# Mutating a nanobody against a Dabb family protein

The surface this nanobody covers is a helical stretch and a neighbouring strand on a Dabb family protein from Burkholderiaceae. All structures and binding outcomes here are computed, not measured.

Target sequence: MYLHIVMMAFNKEISPSLRTQFEKWFQNTARDCDGVERFDFVDNQSRTSASYSHALVSVFSSKQALDAYRASAAHSKMMAELGYYIKEIAVLDTDLEQHCRL

Starting nanobody: EVQLVESGGGLVQPGGSLRLSCAASGRPSKALIDGWFRQAPGKGRELVASIKAANDITYYPDSVEGRFTISRDNAKRMVYLQMNSLRAEDTAVYYCAAFMSLGKGRYRFYWGQGTQVTVSS

The two are predicted to dock like this:
Amino acid sequence: MYLHIVMMAFNKEISPSLRTQFEKWFQNTARDCDGVERFDFVDNQSRTSASYSHALVSVFSSKQALDAYRASAAHSKMMAELGYYIKEIAVLDTDLEQHCRL
Amino acid sequence: EVQLVESGGGLVQPGGSLRLSCAASGRPSKALIDGWFRQAPGKGRELVASIKAANDITYYPDSVEGRFTISRDNAKRMVYLQMNSLRAEDTAVYYCAAFMSLGKGRYRFYWGQGTQVTVSS
């Protein structure tokens, strides 16, 4: 199992309707990929996370599955559409079957 | 900091061509992905072209495939969009965008202010 977390800082407040649009884009991206075990768009409820208000929390069956997801046309489309709202992201990729790096 | 400025928009007849340019200024770094977006009145912003720095792979949606071409000149820090066979539905504000690494697994999107393209008889 390979963990892929994307912390997101947005350049504006995210309204409920916009959040629904983001969920649709994420769902469409995940639908086309094999080896997706978990794929959740979540609110960051921590008060110590600076401006990272949301995250994608995903688990892939392998690093190869993650690499295929990142290379997909659906991923490129999602990144481009979401990118209009993104100020900054921070990415954690780690193999859950080995010692996690921190 | 990085700033992106579009130019080359204007009024053109259906079937015509325009070339948009995007000049990057600020700290000299290459984008991982360069792209062009457009937004028509009352519609959402949509991708019309992207190019990846690592392998020069491009992407175009069906609506512009075969008509639009993204390219770049890394020495001049310029990104271009060649638009051919323009149609009325291509009328929009066009934006360039760049996805850049900040190091340590962090990344940022940069956007231009936009240039108007109008396709009208």

Numbering runs sequentially along each chain, without an antibody scheme. Mutations always belong to the binder. Each variant is built on and compared with the parent sequence, the best design so far.

## F99L and F109W

In the binder's CDR3 loop, F99 rests against target M79 and I89, and F109 against target M79, G83 and I86. Which tag fits the F99L/F109W variant: better, worse or tie?

Prediction: Better. This becomes the parent sequence.

L99 only grazes its old partners. W109 covers target G83 and I86 and forms a backbone hydrogen bond with target K87, while binder R108 settles against target E88. The loop may fit the strand more closely, but this variant cannot separate the two mutations.

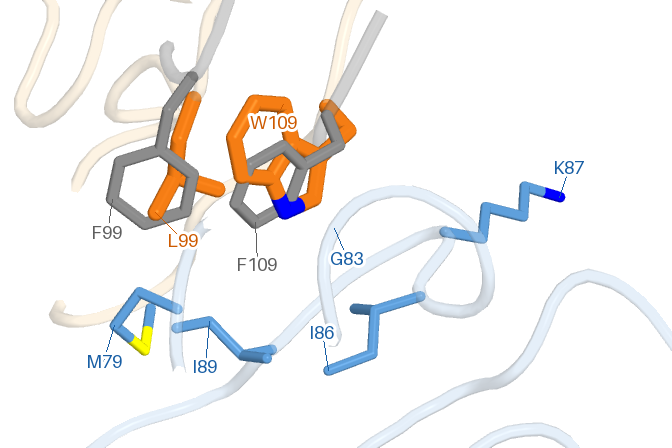
F99L and F109W near target M79, G83, I86, K87 and I89, with old side chains gray, new ones orange and target residues blue. The close-ups each come from a single predicted structure, whose polar contacts are dashed; the text counts only contacts that most of the models share.

## Y107F

Y107, in CDR3, lies against target I89 and V91 and makes a backbone hydrogen bond with I89. How does Y107F change affinity?

Prediction: It probably leaves it unchanged.

F107 keeps these contacts, so the tyrosine hydroxyl seems dispensable.

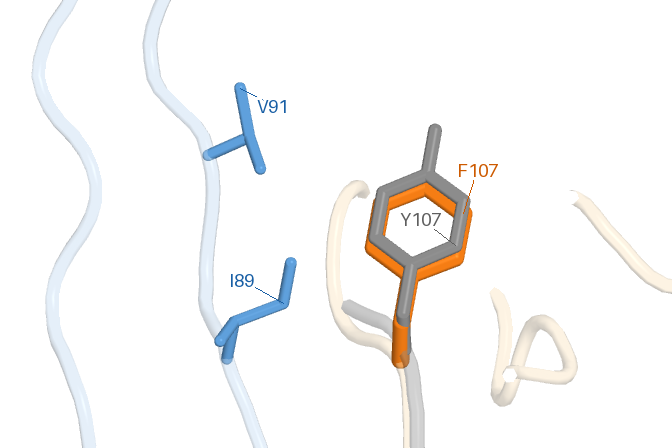
Y107F beside target I89 and V91.

## Y59R and Y107F

Y59, in CDR2, leans on target K77, and Y107 on target I89 and V91. If built, would the Y59R/Y107F variant beat the parent sequence?

Prediction: Probably not; it would fall far short.

No reliable binding pose emerges. Since Y107F alone is neutral, suspicion falls on Y59R, which replaces an aromatic ring with a positive charge beside a target lysine.

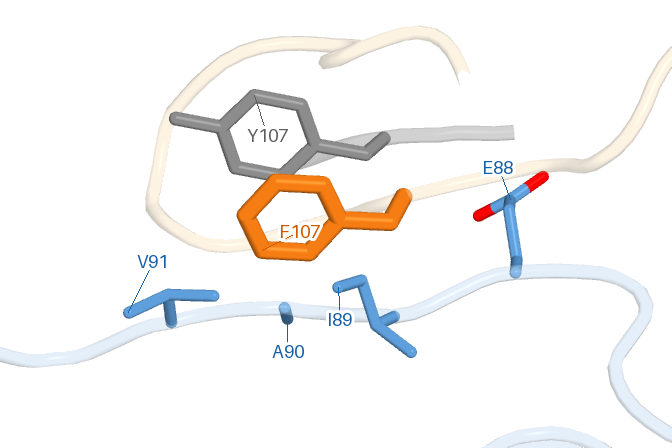
Y107F near target E88, I89, A90 and V91, with the variant laid onto the parent's pose.

## W109F

W109 covers target G83 and I86 and bonds to the backbone of target K87. Does returning to phenylalanine make a better binder?

Prediction: No, it is about the same.

F109 retains both the packing and the bond. This variant differs from the start only by F99L, suggesting that leucine accounts for most of the earlier gain. The parent sequence keeps W109.

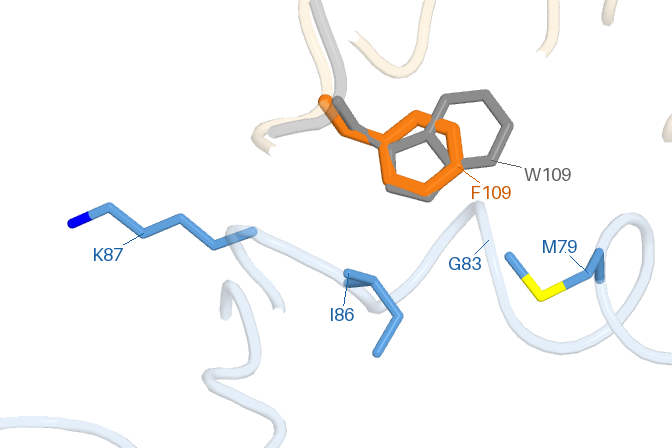
W109F near target M79, G83, I86 and K87.

## K52D

Binder K52, in CDR2, hydrogen-bonds to target H75, S76 and the backbone of R70. Would the K52D variant bind more weakly than the parent sequence, or more strongly?

Prediction: More strongly, most likely. K52D is carried forward.

D52 keeps only a hydrogen bond to target S76, and binder I57 gains contact with target A73. A short acidic side chain may suit a region containing target R70 and K77 better than another positive charge does.

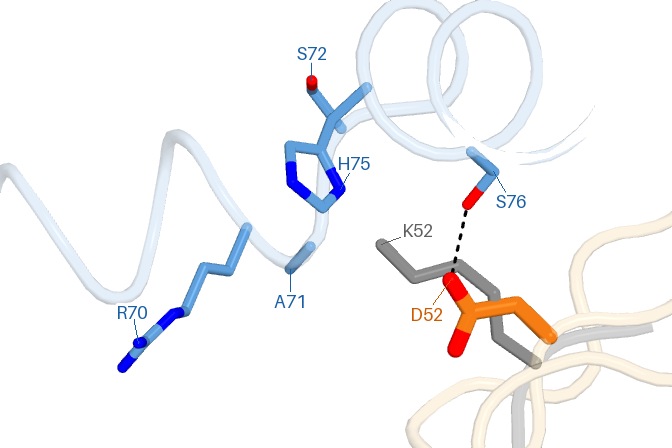
K52D near target R70, A71, S72, H75 and S76.

## S29L

S29, in CDR1, has no lasting contact with the target. Is the S29L variant better, worse or a tie?

Prediction: Worse.

L29 makes no lasting contact either, but the bond from binder D52 to target S76 disappears. The effect is presumably indirect, and the contacts leave its cause unclear.

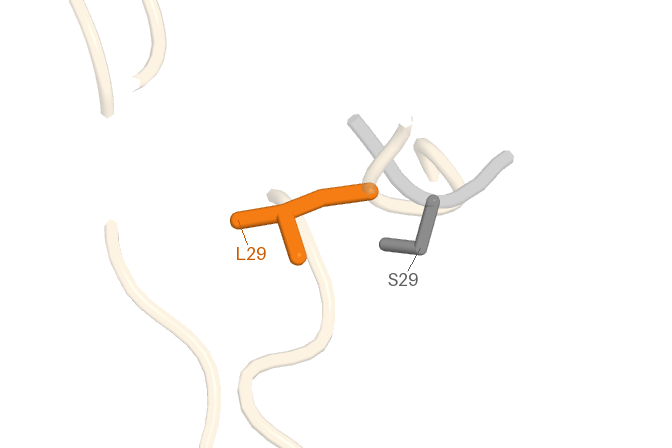
S29L, with no target residue close enough to draw.

## I57L

I57, in CDR2, sits against target A71 and A73. What does I57L do to affinity?

Prediction: Probably very little.

L57 touches only A73. Either hydrophobic shape appears adequate on this small alanine patch.

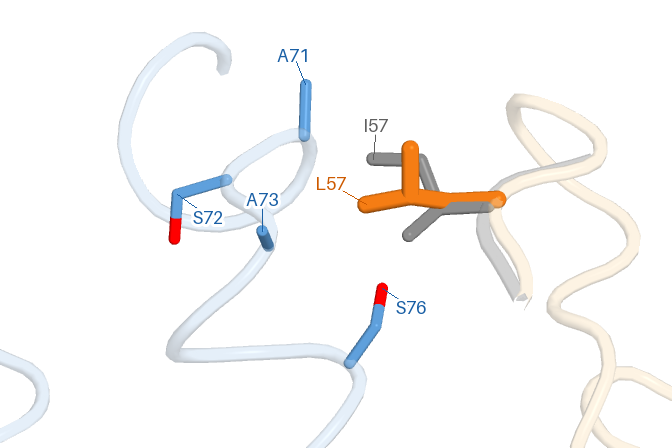
I57L near target A71, S72, A73 and S76.

## R106D

R106, in CDR3, forms a salt bridge with target E88 and lies across target A90. Would the R106D variant outdo the parent sequence?

Prediction: Probably not; it would trail by a wide margin.

D106 merely brushes target I89 and A90. The likely cost is losing the salt bridge and packing while placing a negative charge near target E88.

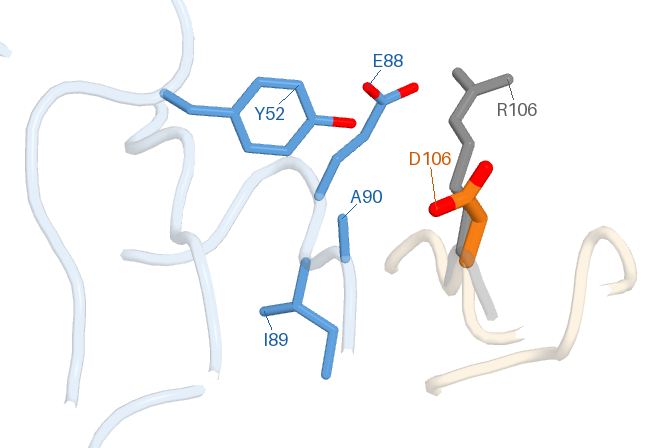
R106D near target Y52, E88, I89 and A90.

## S101D and K104G

Neither S101 nor K104, both in CDR3, stays in contact with the target. Do S101D and K104G together improve the binder?

Prediction: No, it is no different.

The new residues also stay clear, which may explain the tolerance. Binder D52 loses its bond to target S76, so that bond alone is unlikely to explain the S29L result.

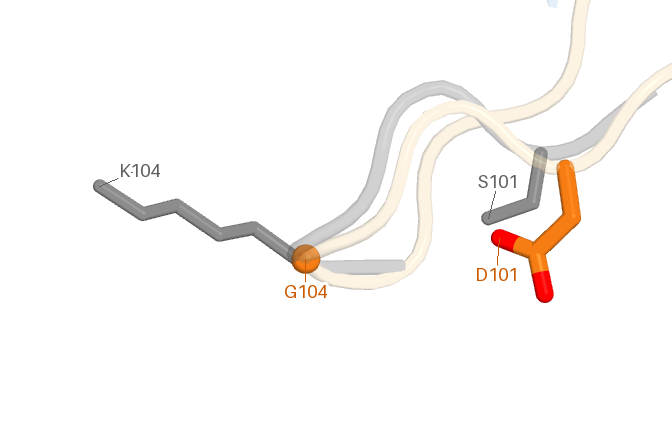
S101D and K104G, with no target residue close enough to draw.

## R108V

R108, in CDR3, lies along target E88 and forms a salt bridge with it. Would the R108V variant bind more weakly or more strongly?

Prediction: Much more weakly, most likely.

V108 still touches E88 but cannot pair with its charge. With the rest of the loop unchanged, packing seems a poor substitute for the salt bridge.

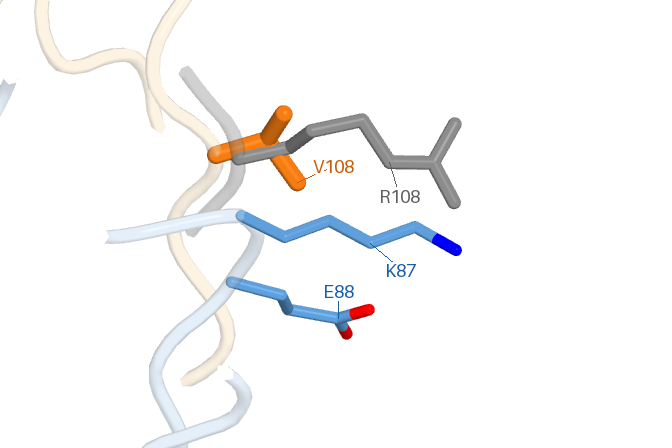
R108V beside target K87 and E88.

## Y107R

Y107 covers target I89 and V91, with its backbone bonded to I89. Which tag fits Y107R: better, worse or tie?

Prediction: Tie.

R107 keeps the backbone bond and I89 packing, but leaves V91 and approaches the like charge of target R70. Binder R106 slips off target A90, while binder I33 gains target A80. As with Y107F, the preserved hold on I89 may matter more than side-chain identity.

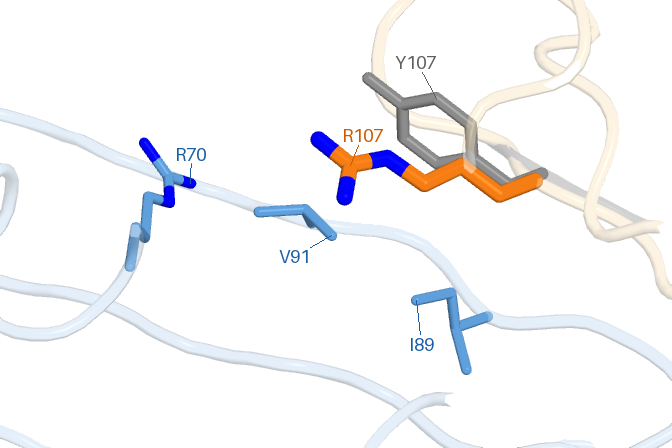
Y107R near target R70, I89 and V91.

## G105D

G105, in CDR3, makes a backbone hydrogen bond with target V91. How does G105D affect affinity?

Prediction: It probably lowers it sharply.

D105 keeps the bond and adds packing against V91, and binder L102 reaches target E88, so the contacts do not explain the drop. The loop may need glycine's backbone freedom, or a charge may sit poorly against valine.

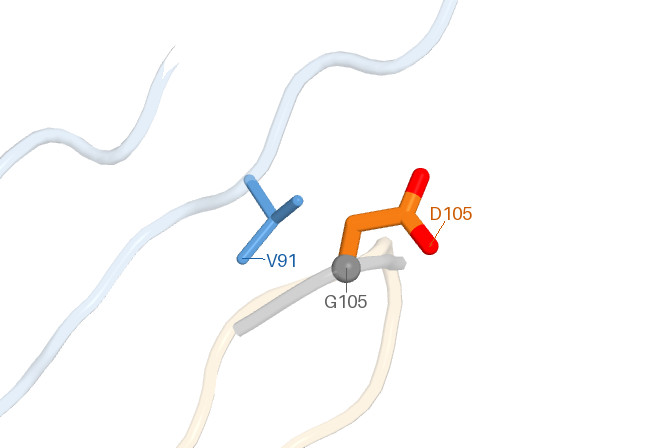
G105D beside target V91.

## R106M and W109E

R106 engages target E88 and A90, while W109 meets target G83, I86 and K87. If built, would the R106M/W109E variant beat the parent sequence?

Prediction: Probably not; it would fall far behind.

The binder shifts position. M106 touches target E88 without a salt bridge, and E109 hydrogen-bonds to target N11. Binder I33 gains target A80 and Y84, but binder R45 leaves Y84 and the backbone bonds to target I89 and V91 vanish. Disrupted strand pairing is a plausible cause, though neither mutation can be singled out.

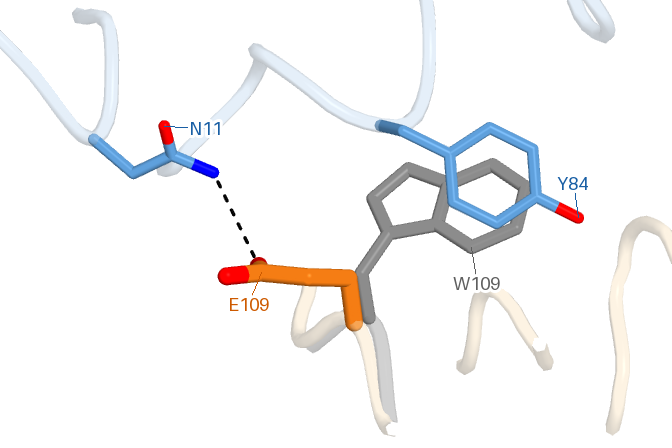
W109E near target N11 and Y84, with the parent binder laid onto the variant's pose.

## I33V

I33, in CDR1, presses against target M79. Does I33V make a better binder?

Prediction: No, a worse one.

The shorter V33 scarcely reaches M79, and binder D52 and I57 lose their contacts with target S76 and A73, respectively. Isoleucine's extra carbon may help seat the binder on the helical stretch.

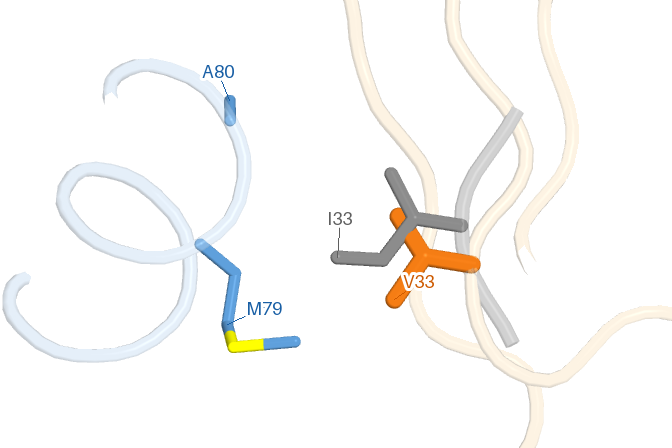
I33V near target M79 and A80.

## R108Q

R108 both packs against target E88 and pairs with its charge. Would the R108Q variant bind more weakly or more strongly?

Prediction: Far more weakly, most likely.

Q108 only skims target K87 and E88, although binder L102 gains contact with E88. In this loop, a neutral polar side chain apparently replaces arginine no better than valine does.

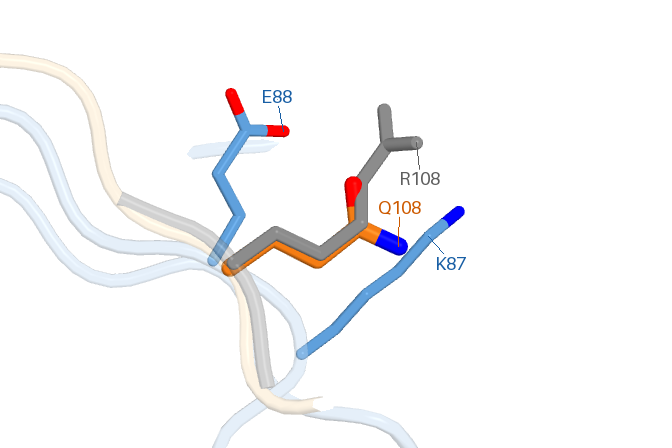
R108Q beside target K87 and E88.

## I33V and S50E

I33 rests on target M79, and S50, in CDR2, lightly touches target A80. Is the I33V/S50E variant better, worse or a tie?

Prediction: Much worse.

Here V33 does maintain contact with M79, and E50 presses against target S76 and A80. The drop exceeds that of I33V alone, implicating S50E, at least in this pairing. It may bury a charge without a partner.

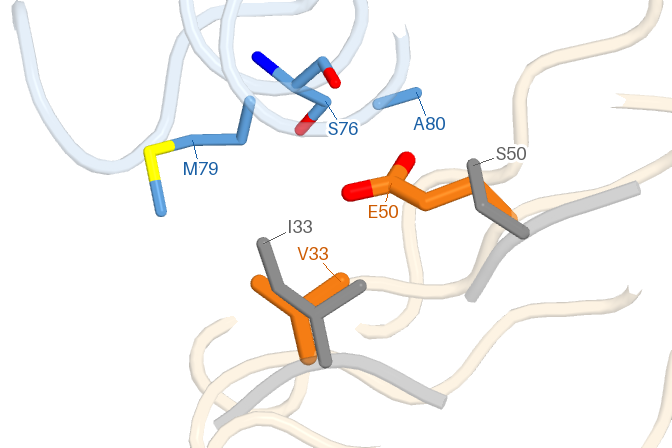
I33V and S50E near target S76, M79 and A80.

## R108Q and W109T

R108 forms a salt bridge with target E88, and W109 covers target G83 and I86 while bonding to the backbone of K87. How do R108Q and W109T together change affinity?

Prediction: They probably leave it unchanged.

Q108 again barely meets the target. T109 keeps the K87 bond and gains a hydrogen bond to the backbone of target I86, while binder I33 picks up target A80. Since R108Q alone fares so poorly, W109T appears to compensate, perhaps through the new bond. W109T is not tested by itself.

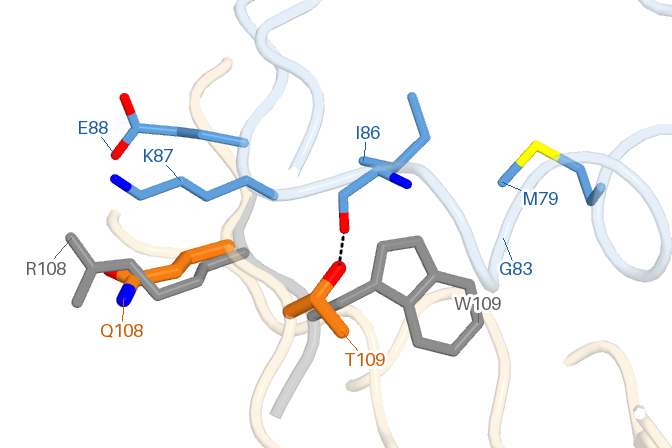
R108Q and W109T near target M79, G83, I86, K87 and E88.

## The resulting design

The best design overall carries K52D, F99L and F109W. It is predicted to bind far better than the starting nanobody, with moderate confidence in the modelled interface.

Final sequence: EVQLVESGGGLVQPGGSLRLSCAASGRPSKALIDGWFRQAPGKGRELVASIDAANDITYYPDSVEGRFTISRDNAKRMVYLQMNSLRAEDTAVYYCAALMSLGKGRYRWYWGQGTQVTVSS

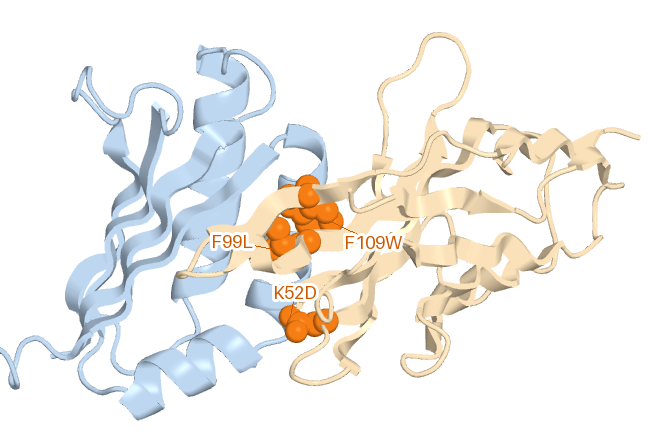
The whole final complex, with the target pale blue, the binder pale orange and side chains that differ from the start as orange spheres.

## What this target wants from a binder

The predictions favor a CDR3 that pairs with the target strand, with binder positions 105, 107 and 109 making backbone bonds to target V91, I89 and K87. They favor glycine at 105 and arginines at 106 and 108 facing target E88, although glutamine at 108 is tolerated alongside threonine at 109. Position 107 accepts tyrosine, phenylalanine or arginine, position 109 accepts tryptophan or phenylalanine, and leucine appears preferable to phenylalanine at 99.

On the helical stretch, they favor binder I33 against target M79, aspartate over lysine at binder 52 near target S76, isoleucine or leucine at 57 against target A73, and Y59 beside target K77. Binder framework residues complete the modelled interface, with L47 on target A80 and R45 and W111 on target Y84, but these are never varied.

The predictions disfavor aspartate at binder 105 or 106, replacing R108 alone, shortening I33, and leucine at 29. Evidence from paired mutations also warns against arginine at 59, glutamate at 50, and R106M with W109E. Added contacts do not by themselves signal stronger predicted binding; matching charges and preserving the strand pairing appear to matter more.